Substitutions in a minibinder against a PAS domain protein

The starting design was a 67-residue minibinder set against a PAS domain-containing protein from Pyruvatibacter mobilis.

Target sequence: MQNAADTGSLTLERFEPLLAHTQAPDAMRTLIAAYLDAWEKTAPPARTDLNFRTLAPYMPNLTIMERRDGRYLYRLVGTEVVERMTRDLTGENVFDYFAPGIHSGVRQGFEAVIDDCCISLFIYENTYSNGVMMKVESLLLPIASGVDGEAHHMLAWHIRHNDRSFTEQEELVFQSSRVGQVFFVPLKGNCRPMPALRALAPVEIC

Starting binder sequence: SFEFFLASSSKDDERRRRGYNFLRDLIEFLRDEDPKKTEEEILAELEEQGLLIYIFTKTGGFFYFRA

The predicted pose of the binder on its target:
Amino acid sequence: MQNAADTGSLTLERFEPLLAHTQAPDAMRTLIAAYLDAWEKTAPPARTDLNFRTLAPYMPNLTIMERRDGRYLYRLVGTEVVERMTRDLTGENVFDYFAPGIHSGVRQGFEAVIDDCCISLFIYENTYSNGVMMKVESLLLPIASGVDGEAHHMLAWHIRHNDRSFTEQEELVFQSSRVGQVFFVPLKGNCRPMPALRALAPVEIC
Amino acid sequence: SFEFFLASSSKDDERRRRGYNFLRDLIEFLRDEDPKKTEEEILAELEEQGLLIYIFTKTGGFFYFRA
Repeated sequence: MQNAADTGSLTLERFEPLLAHTQAPDAMRTLIAAYLDAWEKTAPPARTDLNFRTLAPYMPNLTIMERRDGRYLYRLVGTEVVERMTRDLTGENVFDYFAPGIHSGVRQGFEAVIDDCCISLFIYENTYSNGVMMKVESLLLPIASGVDGEAHHMLAWHIRHNDRSFTEQEELVFQSSRVGQVFFVPLKGNCRPMPALRALAPVEIC
Repeated sequence: SFEFFLASSSKDDERRRRGYNFLRDLIEFLRDEDPKKTEEEILAELEEQGLLIYIFTKTGGFFYFRA
């Protein structure tokens, strides 16, 4: 089952297994549909092909990650992400926000998104020093390499499953994350084998 | 008017600052791919799509979008 139906037509039907596992299926379907509309122009879409009118409602919880020289850095961080992290993450190493034990597996997933041109949904749990455990979804969408061939990017849209209410005095100290389940939708063939990621969590290739 | 919320508190200043930083970073990201466009041209395109007003209202920044 490794030759995905993506060699045929790339439609929202391919995403139904992924959509069945999100807390926001209508919003996620709309975002994926906008991405696929841009895919019709350039595959994967260039950043200039994205429809920012459609993306506007997603942007408070959107990030862009830049891979350069083997490092993943935040290039753009939505204002709701800044607020809940209590700091602007722009320019910081993305892996500083994951427990070291999951870095190898998460990196395999990120490389499948960028290098194998896969859309991915990561479902994971964050634990904070105050004892709160928060389940989070991150939808990852590859975007085309730009004129700078040394840099590669993906969009990430994030959903918290529980609507945790923080007070303004509460500081959230991020302790760890645990990968719970991951989905991949290959857009141009197959995702690579991801043994380190599969050791962390169930992985479904749609 | 949109300006009624600009003078309320330090939280409004912080939210406004976050909105500016986000917009700056978005424009830089877009300009890297299309360096022939000026910042003003990119801003005009984003404003035409309604994104600037939406960003500011969602961040609690500089514009009151409700009628």

All structures and effects on binding were computed from predicted interfaces, and none was measured.

The binder's second helix supplied much of the interface. Its Phe22 lay against target Met59 and the stretch from Leu76 to Thr79, while its Phe29 sat among target Arg47, Ile64, Arg75, Ile143 and His153. Binder Leu26 and Leu30 met target Phe52, as did binder Leu46 and Leu51 from the third and fourth helices. Each variant was compared with the parent sequence, meaning the best design up to that point.

Changing binder Tyr54 to Thr left the predicted grip on the target about the same. The tyrosine, in the fourth helix, had rested on target Ala56 and Pro57, whereas the shorter threonine found no lasting contact. The ring therefore appeared dispensable, but with nothing gained, the parent sequence stood.

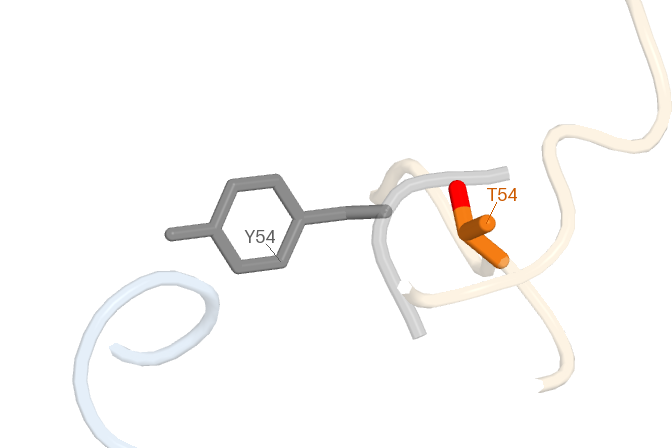
Binder Tyr54 to Thr, with the old binder overlaid on the new pose, the old side chain gray and the new one orange; target residues, blue in other close-ups, are too distant to appear. Dashes in these pictures mark polar contacts in a single prediction; some don't hold up in repeat predictions, and the text doesn't count them.

With binder Asp32 changed to Glu and Glu33 to Asp, predicted affinity stayed level with the parent sequence. Glu32 kept the salt bridge to target Arg75 and added one to Arg47, but approached the target's like-charged Glu66. Asp33 also paired with target Arg47, while losing contact with Thr48. These gains and costs may have cancelled, and neither substitution was retained.

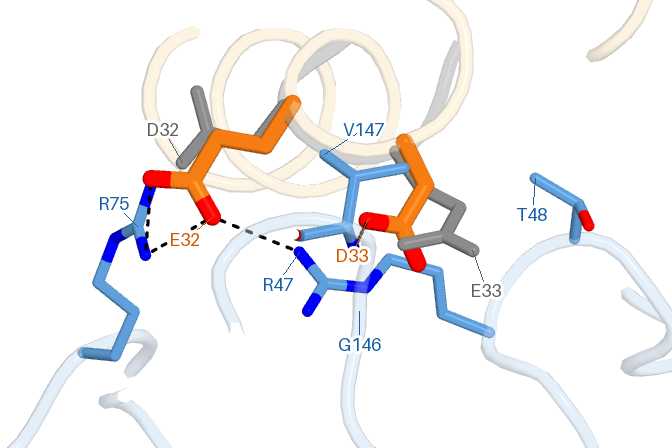
Binder Asp32 to Glu and Glu33 to Asp, with target Arg47, Thr48, Arg75, Gly146 and Val147.

Changing binder Phe29 to Glu and Gln49 to Met seemed to hurt modelled binding. Glutamate formed salt bridges with target Arg47 and Arg75 but gave up the ring's contacts with Ile64, Ile143 and His153. Met49 stayed against target Arg53, without the former hydrogen bond to the Phe52 backbone. Charge pairing probably made a poor replacement for aromatic packing, although the two substitutions were not separated.

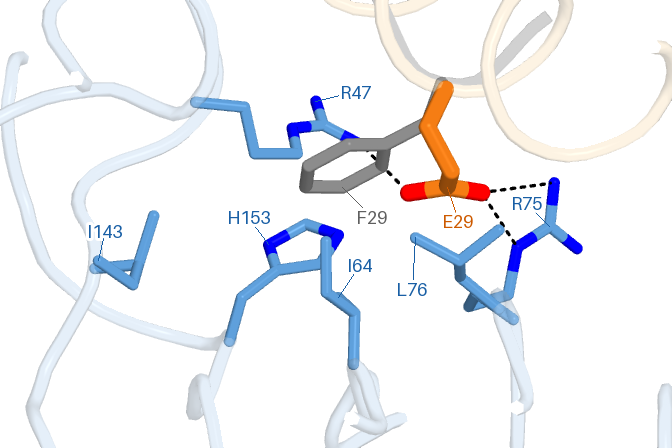
Binder Phe29 to Glu, with target Arg47, Ile64, Arg75, Leu76, Ile143 and His153.

Introducing Leu26 to Ile and Tyr54 to Phe into the binder greatly loosened its predicted grip. Leucine had touched target Phe52 and Leu76, and tyrosine target Ala56 and Pro57, but the variant could not be placed reliably. Since position 54 had tolerated threonine, suspicion fell on isoleucine, which branches close to the backbone and fits a helical surface differently from leucine.

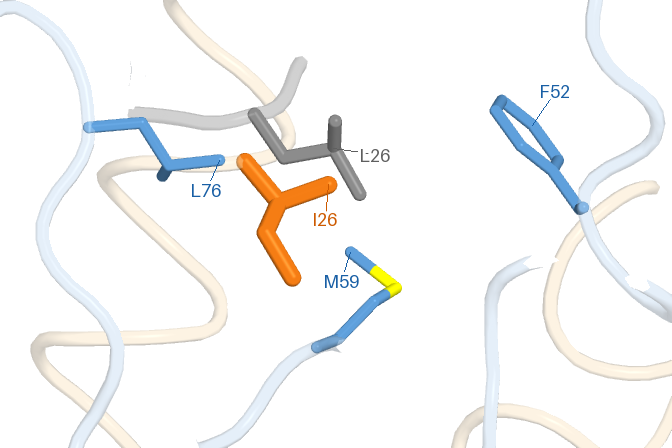
Binder Leu26 to Ile, with target Phe52, Met59 and Leu76.

For binder Leu30 to Tyr, predicted affinity fell far below that of the parent sequence. Leucine had fitted against target Arg47 and Phe52, and no convincing arrangement emerged with tyrosine. The longer, rigid side chain may have been too large for that space.

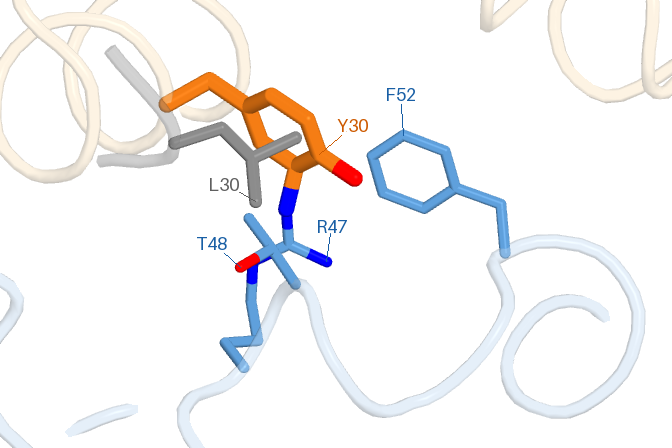
Binder Leu30 to Tyr, with target Arg47, Thr48 and Phe52.

Changing binder Lys11 to His and Phe22 to Asp appeared to harm modelled binding severely, leaving the binder's position uncertain. Lys11 had made no consistent target contact, whereas Phe22 had covered target Met59 and Leu76 through Thr79. The likelier cause was thus aspartate, whose charge is costly to bury against a largely nonpolar surface.

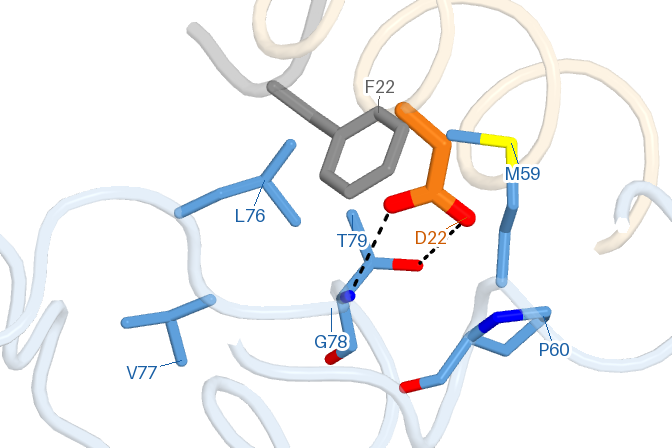
Binder Phe22 to Asp, with target Met59, Pro60 and Leu76 through Thr79.

Grafting Phe22 to Tyr and Asp25 to Glu onto the parent sequence sharply weakened its computed grip. No dependable structure was available to explain the loss. Tyrosine might have pushed a hydroxyl into the patch around target Met59, or glutamate might have worsened the existing proximity of negative charge to target Asp88.

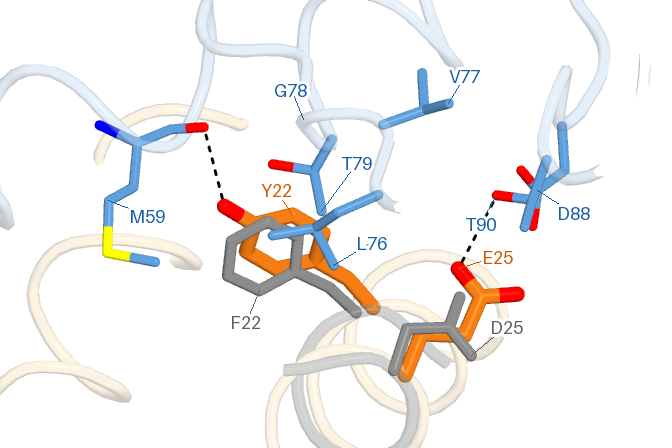
Binder Phe22 to Tyr and Asp25 to Glu, with target Met59, Leu76 through Thr79, Asp88 and Thr90.

Binder Leu30 to Gln brought a large decline in predicted affinity. Glutamine hydrogen-bonded to target Arg47 but no longer touched Phe52. Binder Leu46 also lost target Phe52, and binder Phe29 lost its backbone hydrogen bond to target Arg47. Together with the tyrosine variant, this suggested that position 30 needed both a nonpolar surface and moderate size.

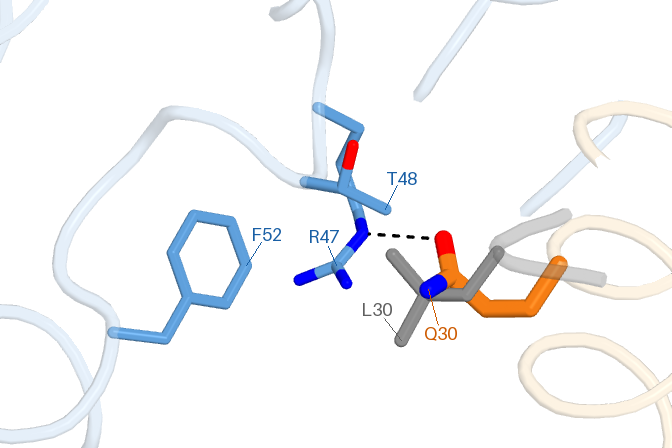
Binder Leu30 to Gln, with target Arg47, Thr48 and Phe52.

Changing binder Gln49 to Asn and Lys58 to Ala seemed to help modelled binding. In the third helix, position 49 exchanged a hydrogen bond to the target's Phe52 backbone for a backbone hydrogen bond to Arg53. The loop lysine had only grazed target Pro60, whereas alanine settled against target Ala56. Binder Arg18 also gained a salt bridge to target Glu83, and binder Tyr54 a hydrogen bond to target Arg53. The shorter side chains may have allowed better seating, though neither could be credited alone. Both entered the parent sequence.

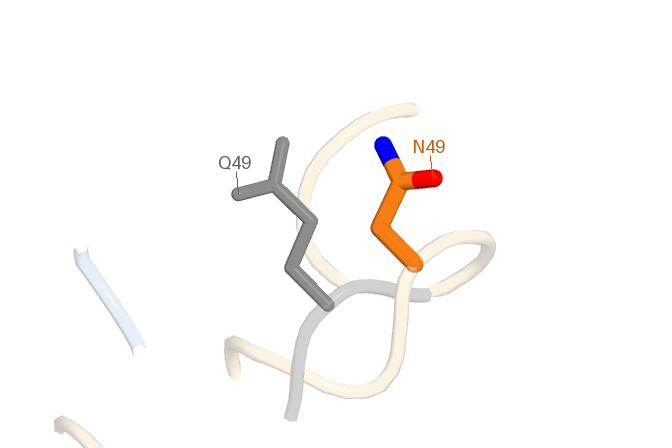
Binder Gln49 to Asn, with the old binder overlaid on the new pose and no target residue near enough to draw.

Adding Asp25 to Asn to this new parent sequence loosened its predicted grip. Asparagine removed the like-charge pairing with target Asp88 and hydrogen-bonded to both Asp88 and Thr90, so the local contacts did not explain the decline. The cost may have lain elsewhere, as binder Glu28 and Tyr54 lost their respective hydrogen bonds to target Arg75 and Arg53.

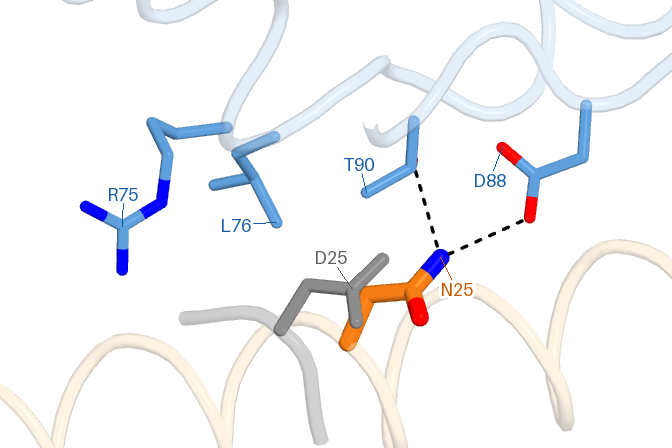
Binder Asp25 to Asn, with target Arg75, Leu76, Asp88 and Thr90.

With binder Leu51 changed to Val, predicted affinity improved over the parent sequence. This fourth-helix leucine had by then been lying against target Phe52 and Arg53, and valine instead met target Ala56 and Met59. Binder Leu26 shifted from target Phe52 to Met59, while binder Asn49 took up contact with target Phe52. The smaller side chain plausibly let the helices repack around this nonpolar patch, and Val51 was carried forward.

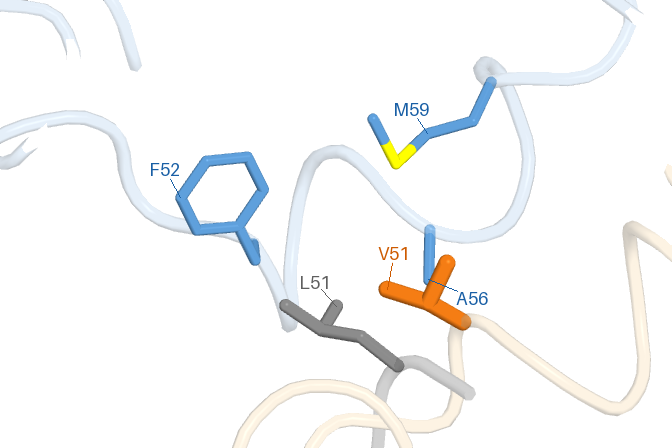
Binder Leu51 to Val, with the old binder overlaid on the new pose, beside target Phe52, Ala56 and Met59.

Binder Phe29 to Trp seemed not to matter for modelled binding. Tryptophan preserved most of the ring's contacts and added a hydrogen bond to target His153, but lost touch with target Ile143. The site apparently accepted a larger aromatic group without rewarding it, and phenylalanine stayed.

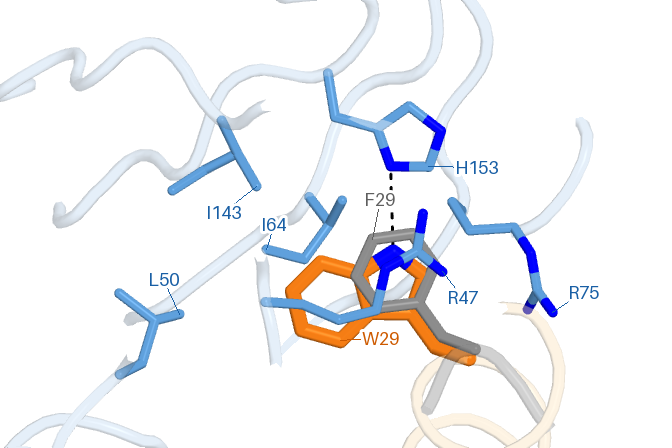
Binder Phe29 to Trp, with target Arg47, Leu50, Ile64, Arg75, Ile143 and His153.

Changing binder Ile55 to Arg greatly weakened the predicted grip. Isoleucine had nestled against target Met59, Pro60 and Thr79, whereas arginine held no stable contact. Neighbouring binder Tyr54 also came away from target Ala56, Pro57 and Pro60. A long, charged side chain probably could not settle on this surface and disturbed the seating of the fourth helix.

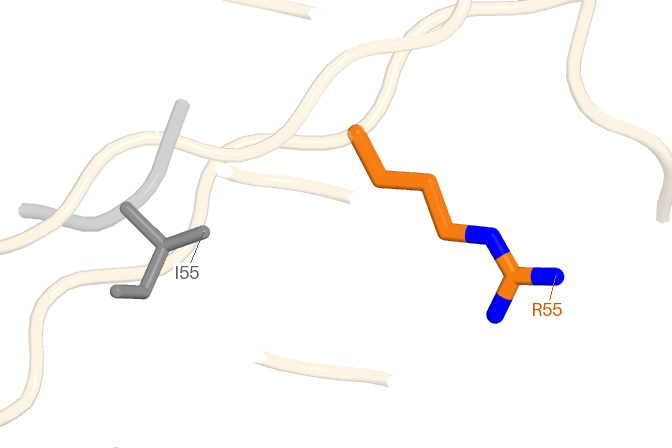
Binder Ile55 to Arg, with the old binder overlaid on the new pose and no target residue within drawing distance.

For binder Phe29 to Trp combined with Glu45 to Phe, computed affinity hardly departed from that of the parent sequence. Tryptophan again hydrogen-bonded to target His153 and now reached target Leu50. Position 45, previously without a steady partner, laid its new ring on target Phe52. The added packing brought no evident benefit, and the pair was not kept.

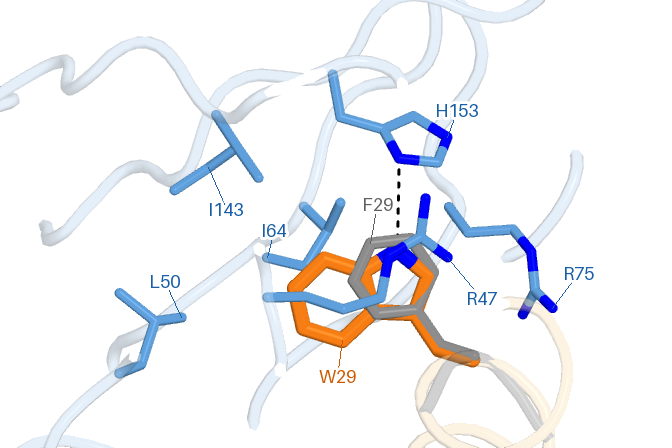
Binder Phe29 to Trp, amid target Arg47, Leu50, Ile64, Arg75, Ile143 and His153.

Changing binder Asp32 to Glu and Tyr54 to Thr appeared to make little difference to predicted binding. Glutamate added a salt bridge to target Arg47, and threonine retained target Ala56 and Pro60 but not Pro57. Binder Ile55 lost contact with target Met59 and Pro60, perhaps offsetting any electrostatic gain.

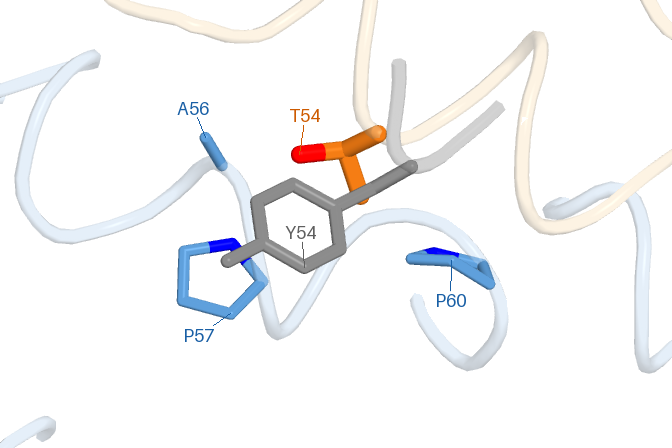
Binder Tyr54 to Thr, with target Ala56, Pro57 and Pro60.

Grafting Asp32 to Glu alone onto the parent sequence left its expected grip essentially unchanged. The longer acid bridged target Arg47 and Arg75, where aspartate had reached only Arg75. Salt bridges must compete with water, which may explain why the extra one added so little.

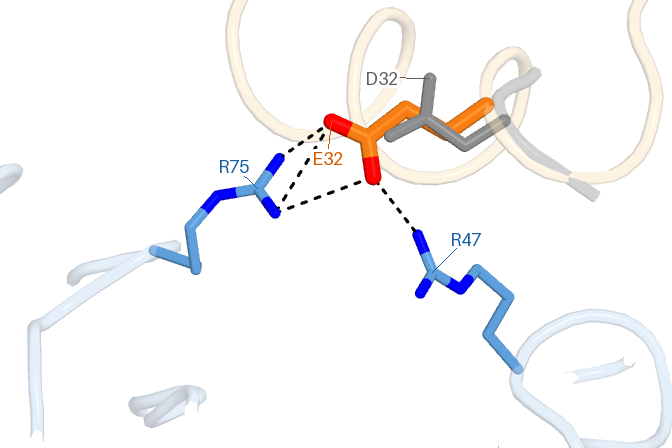
Binder Asp32 to Glu, with target Arg47 and Arg75.

When binder Asp25 to Asn was made in the Val51 background, predicted affinity remained about that of the parent sequence. Aspartate had only brushed target Arg75, Leu76 and Thr90. Asparagine hydrogen-bonded to target Thr90, while binder Ile55 slipped from target Met59 and Pro60. The same substitution had earlier been unfavorable, so its effect seemed to depend on the surrounding sequence.

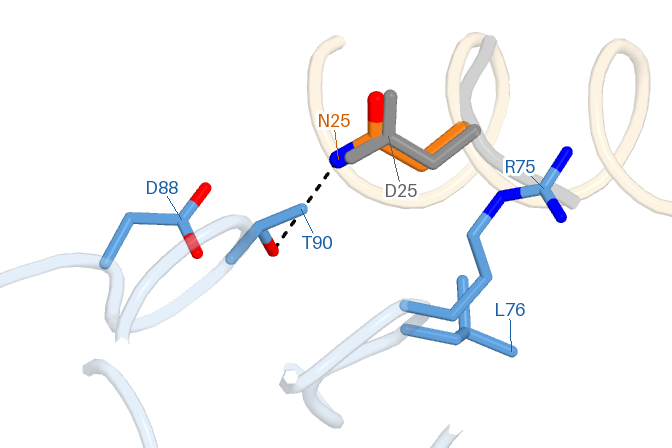
Binder Asp25 to Asn, beside target Arg75, Leu76, Asp88 and Thr90.

The best design overall carried Gln49 to Asn, Leu51 to Val and Lys58 to Ala. It was predicted to bind far better than the starting design, and its interface was modelled with confidence.

Final binder sequence: SFEFFLASSSKDDERRRRGYNFLRDLIEFLRDEDPKKTEEEILAELEENGVLIYIFTATGGFFYFRA

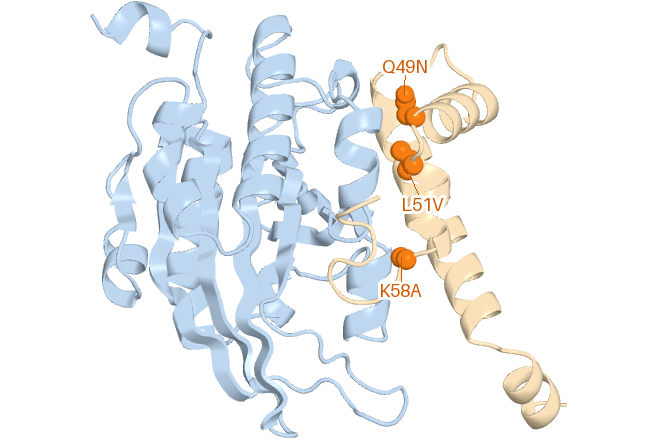
The final complex, with the target pale blue, the binder pale orange and side chains that differ from the start as orange spheres.

Against this target, the predictions favored a nonpolar face on the binder's second helix: Phe22 and Leu26 over target Met59 and Leu76, an aromatic ring at position 29 beside target Ile64 and His153, and Leu30 against target Arg47 and Phe52. Acidic binder residues at 32 and 33 complemented target Arg75 and Arg47, with either length tolerated. Further along the binder, the predictions favored compact nonpolar side chains, Val51 and Ile55, over target Ala56, Met59 and Pro60, together with the pairing of Asn49 and Ala58, while position 54 did not need its ring. They argued against tyrosine or glutamine at 30 and arginine at 55. Less certainly, because these came with other substitutions, they also disfavored aspartate or tyrosine at 22, isoleucine at 26 and glutamate at 29. Preserving the nonpolar fit generally mattered more to predicted binding than adding a hydrogen bond or salt bridge.